# Fitting a helical minibinder to Ribonuclease HII

The surface this binder covers on Ribonuclease HII from Eubacteriales is a patchwork of strand, helix and loop. Aliphatic and aromatic side chains line a helix near the target's C terminus and a strand near its N terminus, while lysines and other polar residues lie alongside them.

Target sequence: MIKLSIFHMNAFLRAADSCTDAVYLVCRDGTKKNINKQYDIQQDLRKQHKENKNYLRLTLDTPNYDDYLKLVYFFISNC

The binder is a 68-residue miniprotein with three helices.

Starting sequence: SREEEIDKLVEKLGKAIDKFLDIIIKSIEEEEDEDLTKEDKKDLLKKARDFRSGGREEFLSSLRKFLA

Structure prediction before any mutation:
């Protein structure tokens, strides 16, 4: 699991779409939703991000080791 | 040692995060997002600065455990 503070939602979603396997968004109730290329869920995330004034803190679960590193790289490379 | 190499990598990643946060803070201050009010900008700046003081350490700790 990885917790990210998202200031640039579109850049984050592009990184998630570059992942090989599922990228799970962990919801408050503990359920997981894949967001990789799931454009309806991604639209909801963009709306939430805008409504929250260009900020969201997301908890993510990436079973694939290389995909975990892709999200780490996105986070440290200026989105 | 492996532990020393992980420590060096985590330190480099922490510095990269700090540079990213400086860029984000500067962008907010320089009106990059005209949809935000002055109060919205203050709130967003607070979130970026709070991440530097707390969330950054949590992220790096999680990353260290992942790499170990």
């Amino acid at each position: 699991m990885i917790k990210l503070s998202i200031f640039h939602m579109n850049a984050f979603l592009r990184a998630a779409d570059s992942c090989t396997d599922a990228v799970y968004l962990v919801c408050r109730d503990g359920t997981k939703k894949n967001i990789n290329k799931q454009y309806d869920i991604q639209q909801d995330l963009r709306k939430q991000h805008k409504e929250n004034k260009n900020y969201l803190r997301l908890t993510l679960d990436t079973p694939n080791y290389d995909d975990y590193l892709k999200l780490v790289y996105f986070f440290i490379s200026n989105c | 040692s492996r532990e020393e190499e992980i420590d060096k990598l985590v330190e480099k990643l922490g510095k990269a995060i700090d540079k990213f946060l400086d860029i984000i803070i500067k962008s907010i201050e320089e009106e990059e997002d005209e949809d935000l009010t002055k109060e919205d900008k203050k709130d967003l700046l607070k979130k970026a600065r709070d991440f530097r003081s707390g969330g950054r350490e949590e992220f790096l700790s999680s990353l260290r455990k992942f790499l170990a």

All structures and binding outcomes here are computed, with none measured in an experiment. A script chooses the edits, and each trial applies them to the template, meaning the best design so far. Edited positions always belong to the binder.

## Trial 1

Q: How does L to R at position 44 rate as a change to binding?

A: Harmful, most likely, going by the prediction. In helix 2, the binder's L44 nestles against the target's F7, N54 and Y55. With arginine there, the complex cannot be modelled reliably. A charged group is plausibly a poor replacement for leucine in this partly aromatic niche. The starting design remains the template.

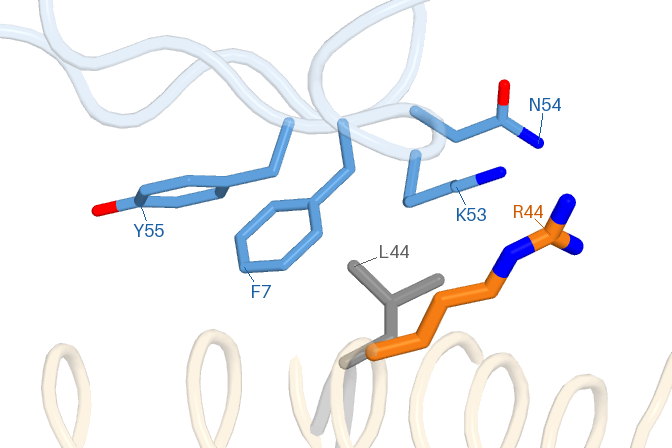
L to R at position 44, overlaid on the earlier pose, with the old side chain in gray, the new one in orange and the target's F7, K53, N54 and Y55 in blue. These views use one predicted model apiece and draw its polar contacts as dashes; only those that persist from model to model count as bonds in the text.

## Trial 2

Q: After I to R at position 24, L to R at position 36 and S to D at position 62, how well does the binder bind?

A: Probably less well, the prediction says. In the template, I24 meets the target's F7 and H8, L36 leans on target K53, and S62 hydrogen-bonds to the backbone of target M1. The variant has no dependable placement. An arginine beside K53 could be repelled, but any of the edits might be responsible.

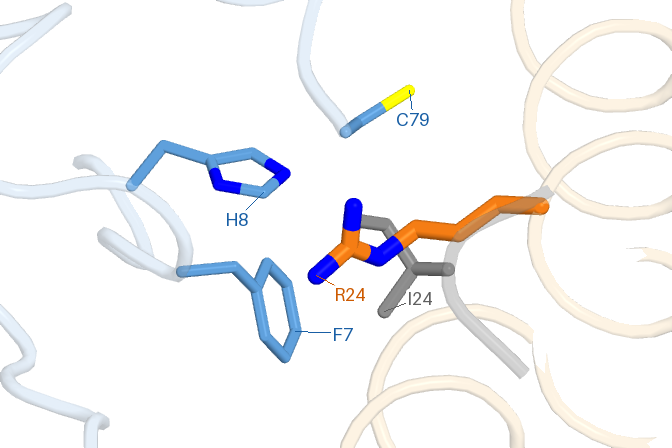
I to R at position 24, near the target's F7, H8 and C79.

## Trial 3

Q: With D to Y at position 40, is binding tightened or loosened?

A: Loosened, by the look of the model. The binder's D40, in helix 2, forms a salt bridge with the target's K53. Where tyrosine would sit is uncertain, but it is bulkier and has no negative charge to offer the lysine, which may explain the decline.

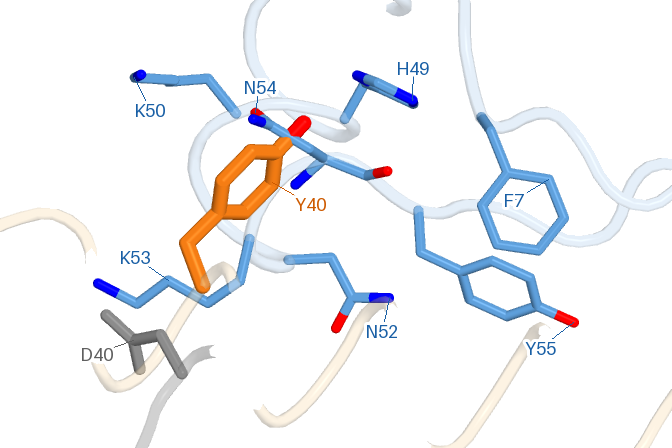
D to Y at position 40, overlaid on the earlier pose, with target residues including K50, K53 and N54.

## Trial 4

Q: How does F to L at position 51 rate?

A: Most likely beneficial to predicted binding. This helix 2 residue rests against the target's F75 both before and after the edit. Leucine stays hydrophobic and may fit more comfortably than a rigid ring, though the unchanged contact does not explain the gain. L51 joins the template.

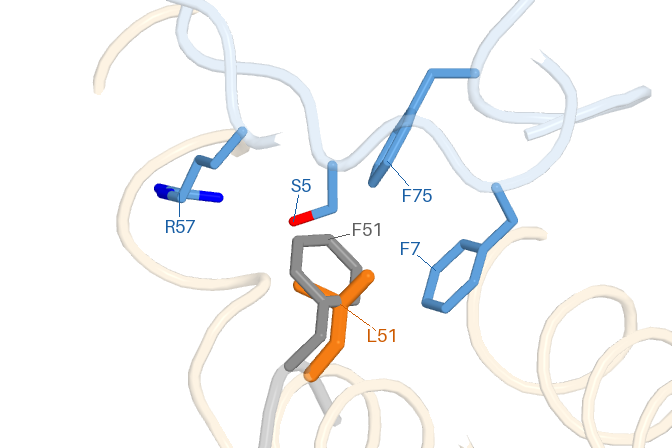
F to L at position 51, among the target's S5, F7, R57 and F75.

## Trial 5

Q: After F to R at position 20, how well does the binder bind?

A: Probably better than before, as modelled. In helix 1, F20 lies against the target's last residues, I76 through C79. Arginine keeps touching S77 and N78 and adds hydrogen bonds to target H8 and the backbone of S77. This fairly polar edge seems to suit a long side chain with a hydrogen-bonding tip. R20 is carried forward.

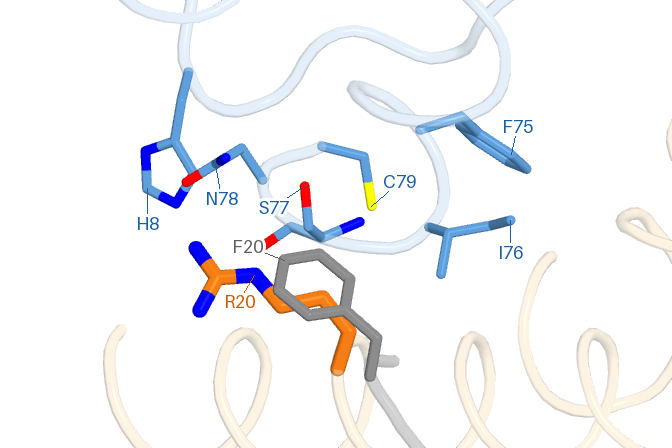
F to R at position 20, beside the target's H8 and F75 through C79.

## Trial 6

Q: With L to G at position 36 and D to H at position 40, does binding tighten or loosen?

A: It is predicted to loosen greatly. The binder's L36, in a loop, and D40 both engage the target's K53. Glycine has no side chain to lay against the lysine, and histidine lacks the complementary charge. Losing both could be costly, although no trustworthy structure emerges to confirm it.

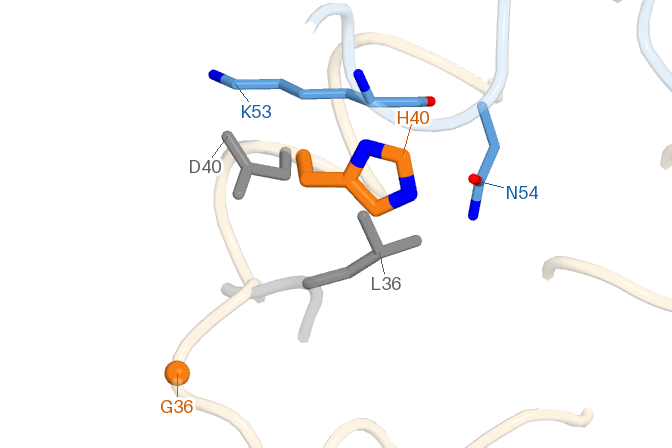
L to G at position 36 and D to H at position 40, by the target's K53 and N54.

## Trial 7

Q: How do D to S at position 40, E to R at position 58 and F to M at position 66 rate together?

A: Very harmful, the calculation suggests. Besides D40's bridge to target K53, the template has salt bridges from E58 to the target's K3 and R57, while F66 sits against target Y65, Y68 and L69. The edits remove an acid, reverse a charge and give up an aromatic ring. The resulting arrangement is unresolved, and their effects cannot be separated.

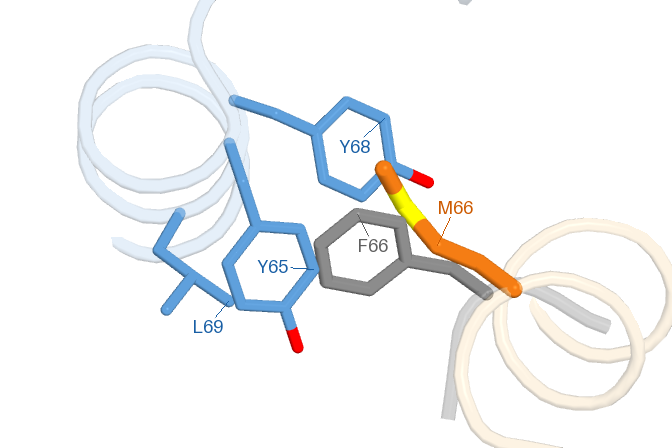
F to M at position 66, with the target's Y65, Y68 and L69.

## Trial 8

Q: After L to Y at position 44 and F to Y at position 66, how does binding fare?

A: It is expected to be much weaker, and the binder finds no convincing position. Both original residues face aromatic patches on the target, L44 at F7 and Y55, and F66 at Y65 and Y68. Tyrosine may crowd the first site or bring an unpartnered hydroxyl into the second.

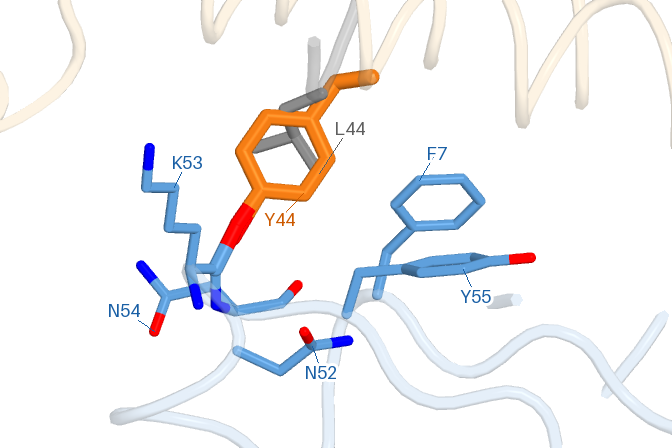
L to Y at position 44, near the target's F7 and N52 through Y55.

## Trial 9

Q: With L to I at position 51, is binding tightened or loosened?

A: Loosened, judging by the model. Isoleucine touches the target's S5 and F7 instead of F75. Elsewhere, binder R20 gains target I76 and binder I28 gains F7, but D40 loses its salt bridge, and F59 and F66 lose the target's L4 and L69 respectively. Since leucine and isoleucine are the same size, branching next to the backbone is the likely problem.

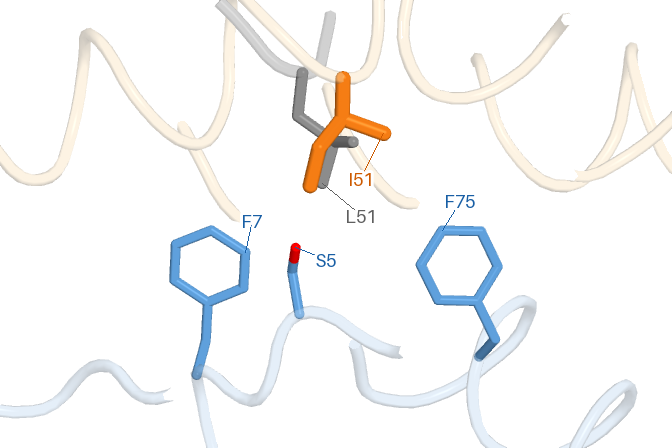
L to I at position 51, with the target's S5, F7 and F75.

## Trial 10

Q: How do D to L at position 33, L to F at position 51 and F to M at position 59 rate?

A: Most likely very harmful, with no reliable complex predicted. The binder's loop residue D33 pairs with target K50 and hydrogen-bonds to target N54, which a leucine side chain cannot do. F59, in helix 3, fills a hydrophobic patch formed by the target's I2, L4, V72 and F75, and methionine may cover it less well. Restoring F51 also undoes an earlier gain.

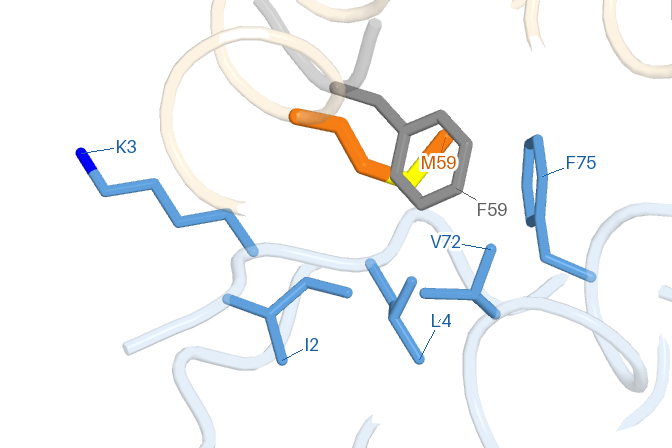
F to M at position 59, among the target's I2, K3, L4, V72 and F75.

## Trial 11

Q: After D to E at position 40 and F to Y at position 59, how well does the binder bind?

A: Probably less well, as computed. E40 preserves the salt bridge to target K53. Y59 keeps the target's I2 and F75 but loses L4 and V72, and the salt bridges from binder D33 and E58 disappear. A hydroxyl in a greasy patch is the natural suspect, though neither edit is tested alone.

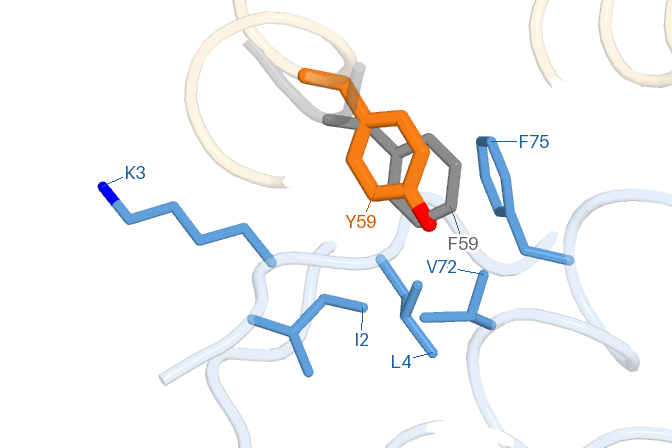
F to Y at position 59, facing the target's I2, K3, L4, V72 and F75.

## Trial 12

Q: With A to E at position 16, is binding tightened or loosened?

A: Seemingly neither, in the prediction. Alanine at this helix 1 position only grazes the target's I76, and glutamate does the same. The new charge apparently finds no partner, and the template keeps A16.

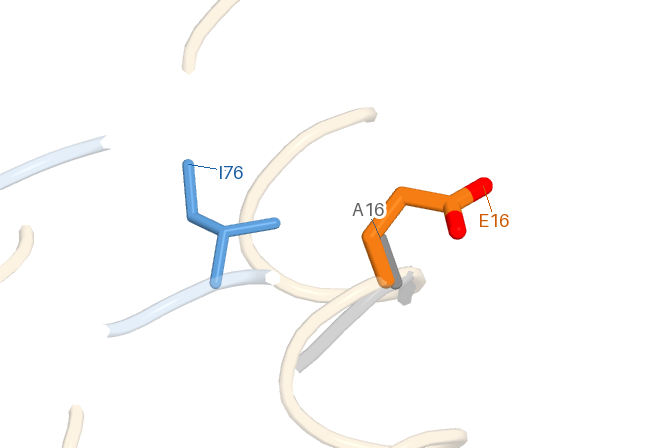
A to E at position 16, near the target's I76.

## Trial 13

Q: How do L to A at position 13 and L to Y at position 44 rate?

A: Strongly harmful to modelled binding, most likely. Alanine shortens a helix 1 side chain that touches the target's I76, while tyrosine enlarges the one beside target F7, N54 and Y55. The new contacts cannot be read with confidence. Y44 has now appeared in two steep declines, which suggests crowding without proving it.

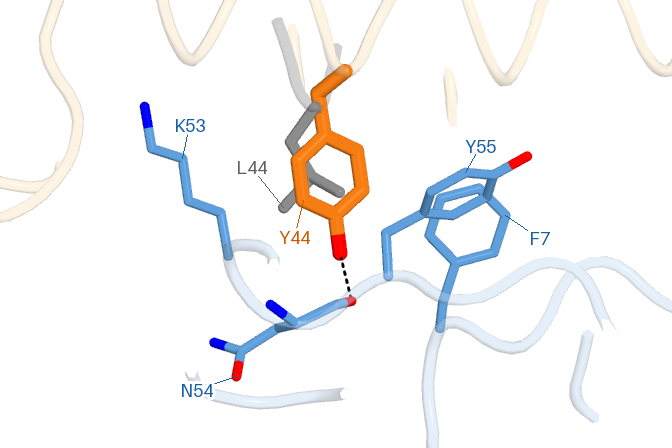
L to Y at position 44, beside the target's F7, K53, N54 and Y55.

## Trial 14

Q: After R to K at position 20, L to N at position 21 and L to F at position 51, how does binding fare?

A: It is predicted to be weaker. K20 lies along the target's I76 through C79 and keeps the hydrogen bond to the S77 backbone, but lacks arginine's bond to target H8. N21 gives up leucine's faint contact with target F7 and C79. F51 still meets target F75, and binder I28 picks up F7. The return to phenylalanine could account for some or all of the decline.

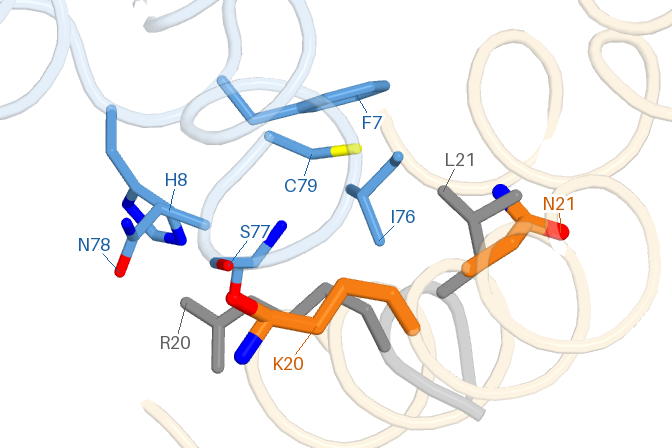
R to K at position 20 and L to N at position 21, with the target's F7, H8 and I76 through C79.

## Trial 15

Q: With L to D at position 36 and A to Y at position 48, does binding tighten or loosen?

A: It loosens sharply, by the look of the prediction. In helix 2, Y48 keeps alanine's contact with target F7 and reaches C79, hydrogen-bonding to its backbone. The binder's L21, D43 and K47 gain contacts too. However, D36 loses hold of target K53 despite its opposite charge, binder D33 lets go of target K50 and N54, and I24 leaves F7. The disruption, particularly in the loop, seems to outweigh the additions.

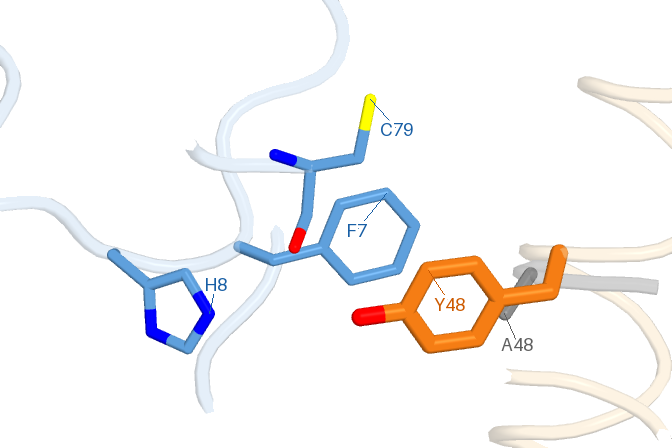
A to Y at position 48, near the target's F7, H8 and C79.

## Trial 16

Q: How do R to T at position 20 and D to K at position 40 rate?

A: Very harmful, according to the calculation, which leaves the binder's placement in doubt. Threonine is probably too short to reproduce R20's hydrogen bonds to the target's H8 and S77. K40, meanwhile, puts a positive charge where an acid had paired with target K53.

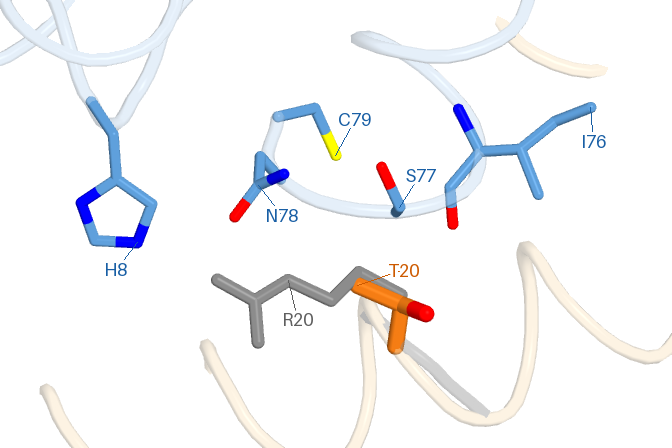
R to T at position 20, overlaid on the earlier pose, with the target's H8 and I76 through C79.

## Trial 17

Q: After A to K at position 16 and I to L at position 17, how well does the binder bind?

A: Probably far better, as modelled. Locally, little changes: K16 only brushes the target's I76, and L17 meets F75 and I76 as isoleucine did. The binder's R20 and F59, however, now reach I76 as well. Closer packing around that residue may help, though the credit cannot be divided between the edits. Both enter the template.

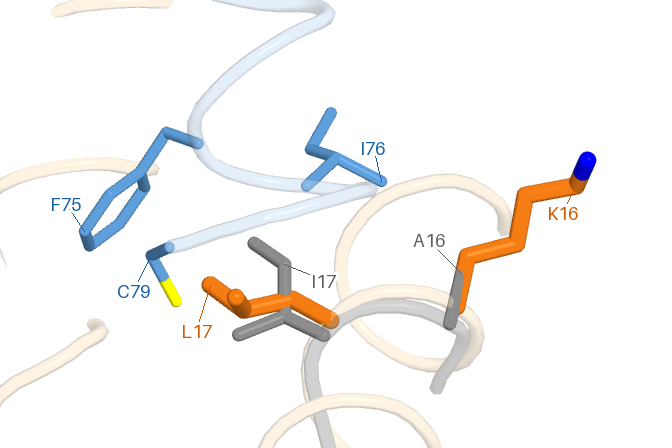
A to K at position 16 and I to L at position 17, by the target's F75, I76 and C79.

## Trial 18

Q: With K to W at position 12, L to A at position 13 and I to T at position 24, is binding tightened or loosened?

A: Tightened, the model indicates. K12 has no lasting contact, whereas W12 settles against the target's I76, which A13 still touches. T24 keeps target F7 and trades C79 for H8. Binder K16 now reaches target Y73 and S77, and binder L21 rests on C79. A smaller residue at 13 may make room for the tryptophan, but no edit is isolated. All three are kept.

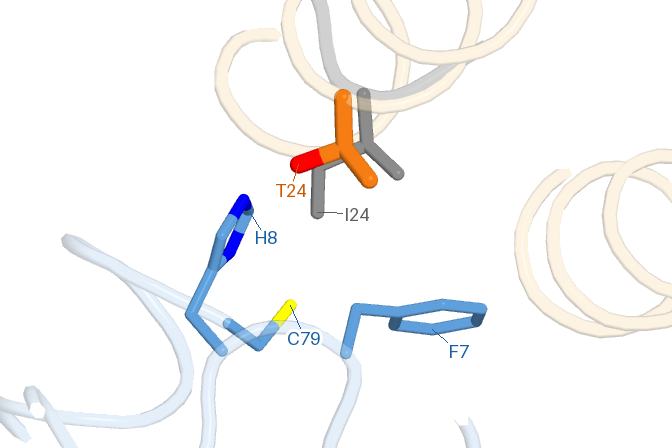
I to T at position 24, with the target's F7, H8 and C79.

## The resulting design

The best design overall comes from trial 18 and is predicted to bind far better than the start, with a confidently modelled interface. Its new residues are W12, A13, K16, L17, R20, T24 and L51.

Final sequence: SREEEIDKLVEWAGKKLDKRLDITIKSIEEEEDEDLTKEDKKDLLKKARDLRSGGREEFLSSLRKFLA

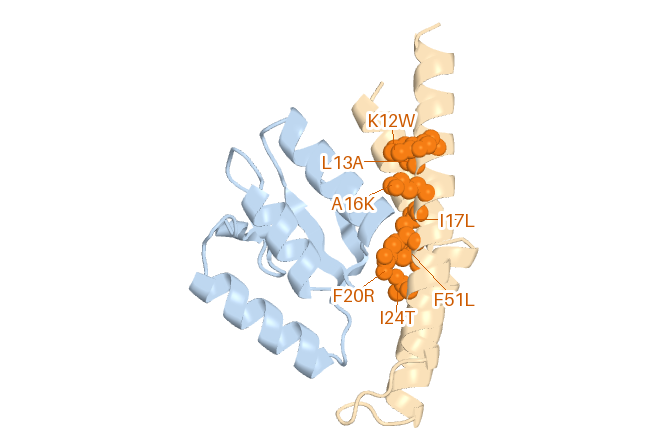
The whole final complex, with the target in pale blue, the binder in pale orange and side chains that differ from the start as orange spheres.

## What this target wants from a binder

The predictions favor hydrophobic packing around the target's F75 and I76, supplied by the binder's W12, A13, L17, L51 and F59, with K16 alongside. At position 51, leucine does better than phenylalanine or isoleucine. They also favor keeping L44 against target F7 and Y55, a small residue at 48, and phenylalanines at 59 and 66, although the evidence for those last three comes from combined edits.

At the polar edges, the predictions favor arginine at binder position 20, beside the target's C terminus, even though its hydrogen bonds do not persist in the final model. Acids at binder positions 33, 35, 40 and 58 suit the region around target K50, K53, N54 and R57, with binder L36 resting against K53.

The changes to avoid, on these predictions, are charged or bulky residues at 44, loss of the acid at 40, and probably hydroxyls on the helix 3 phenylalanines. Extra contacts are no guarantee of better predicted binding when established ones are lost in exchange.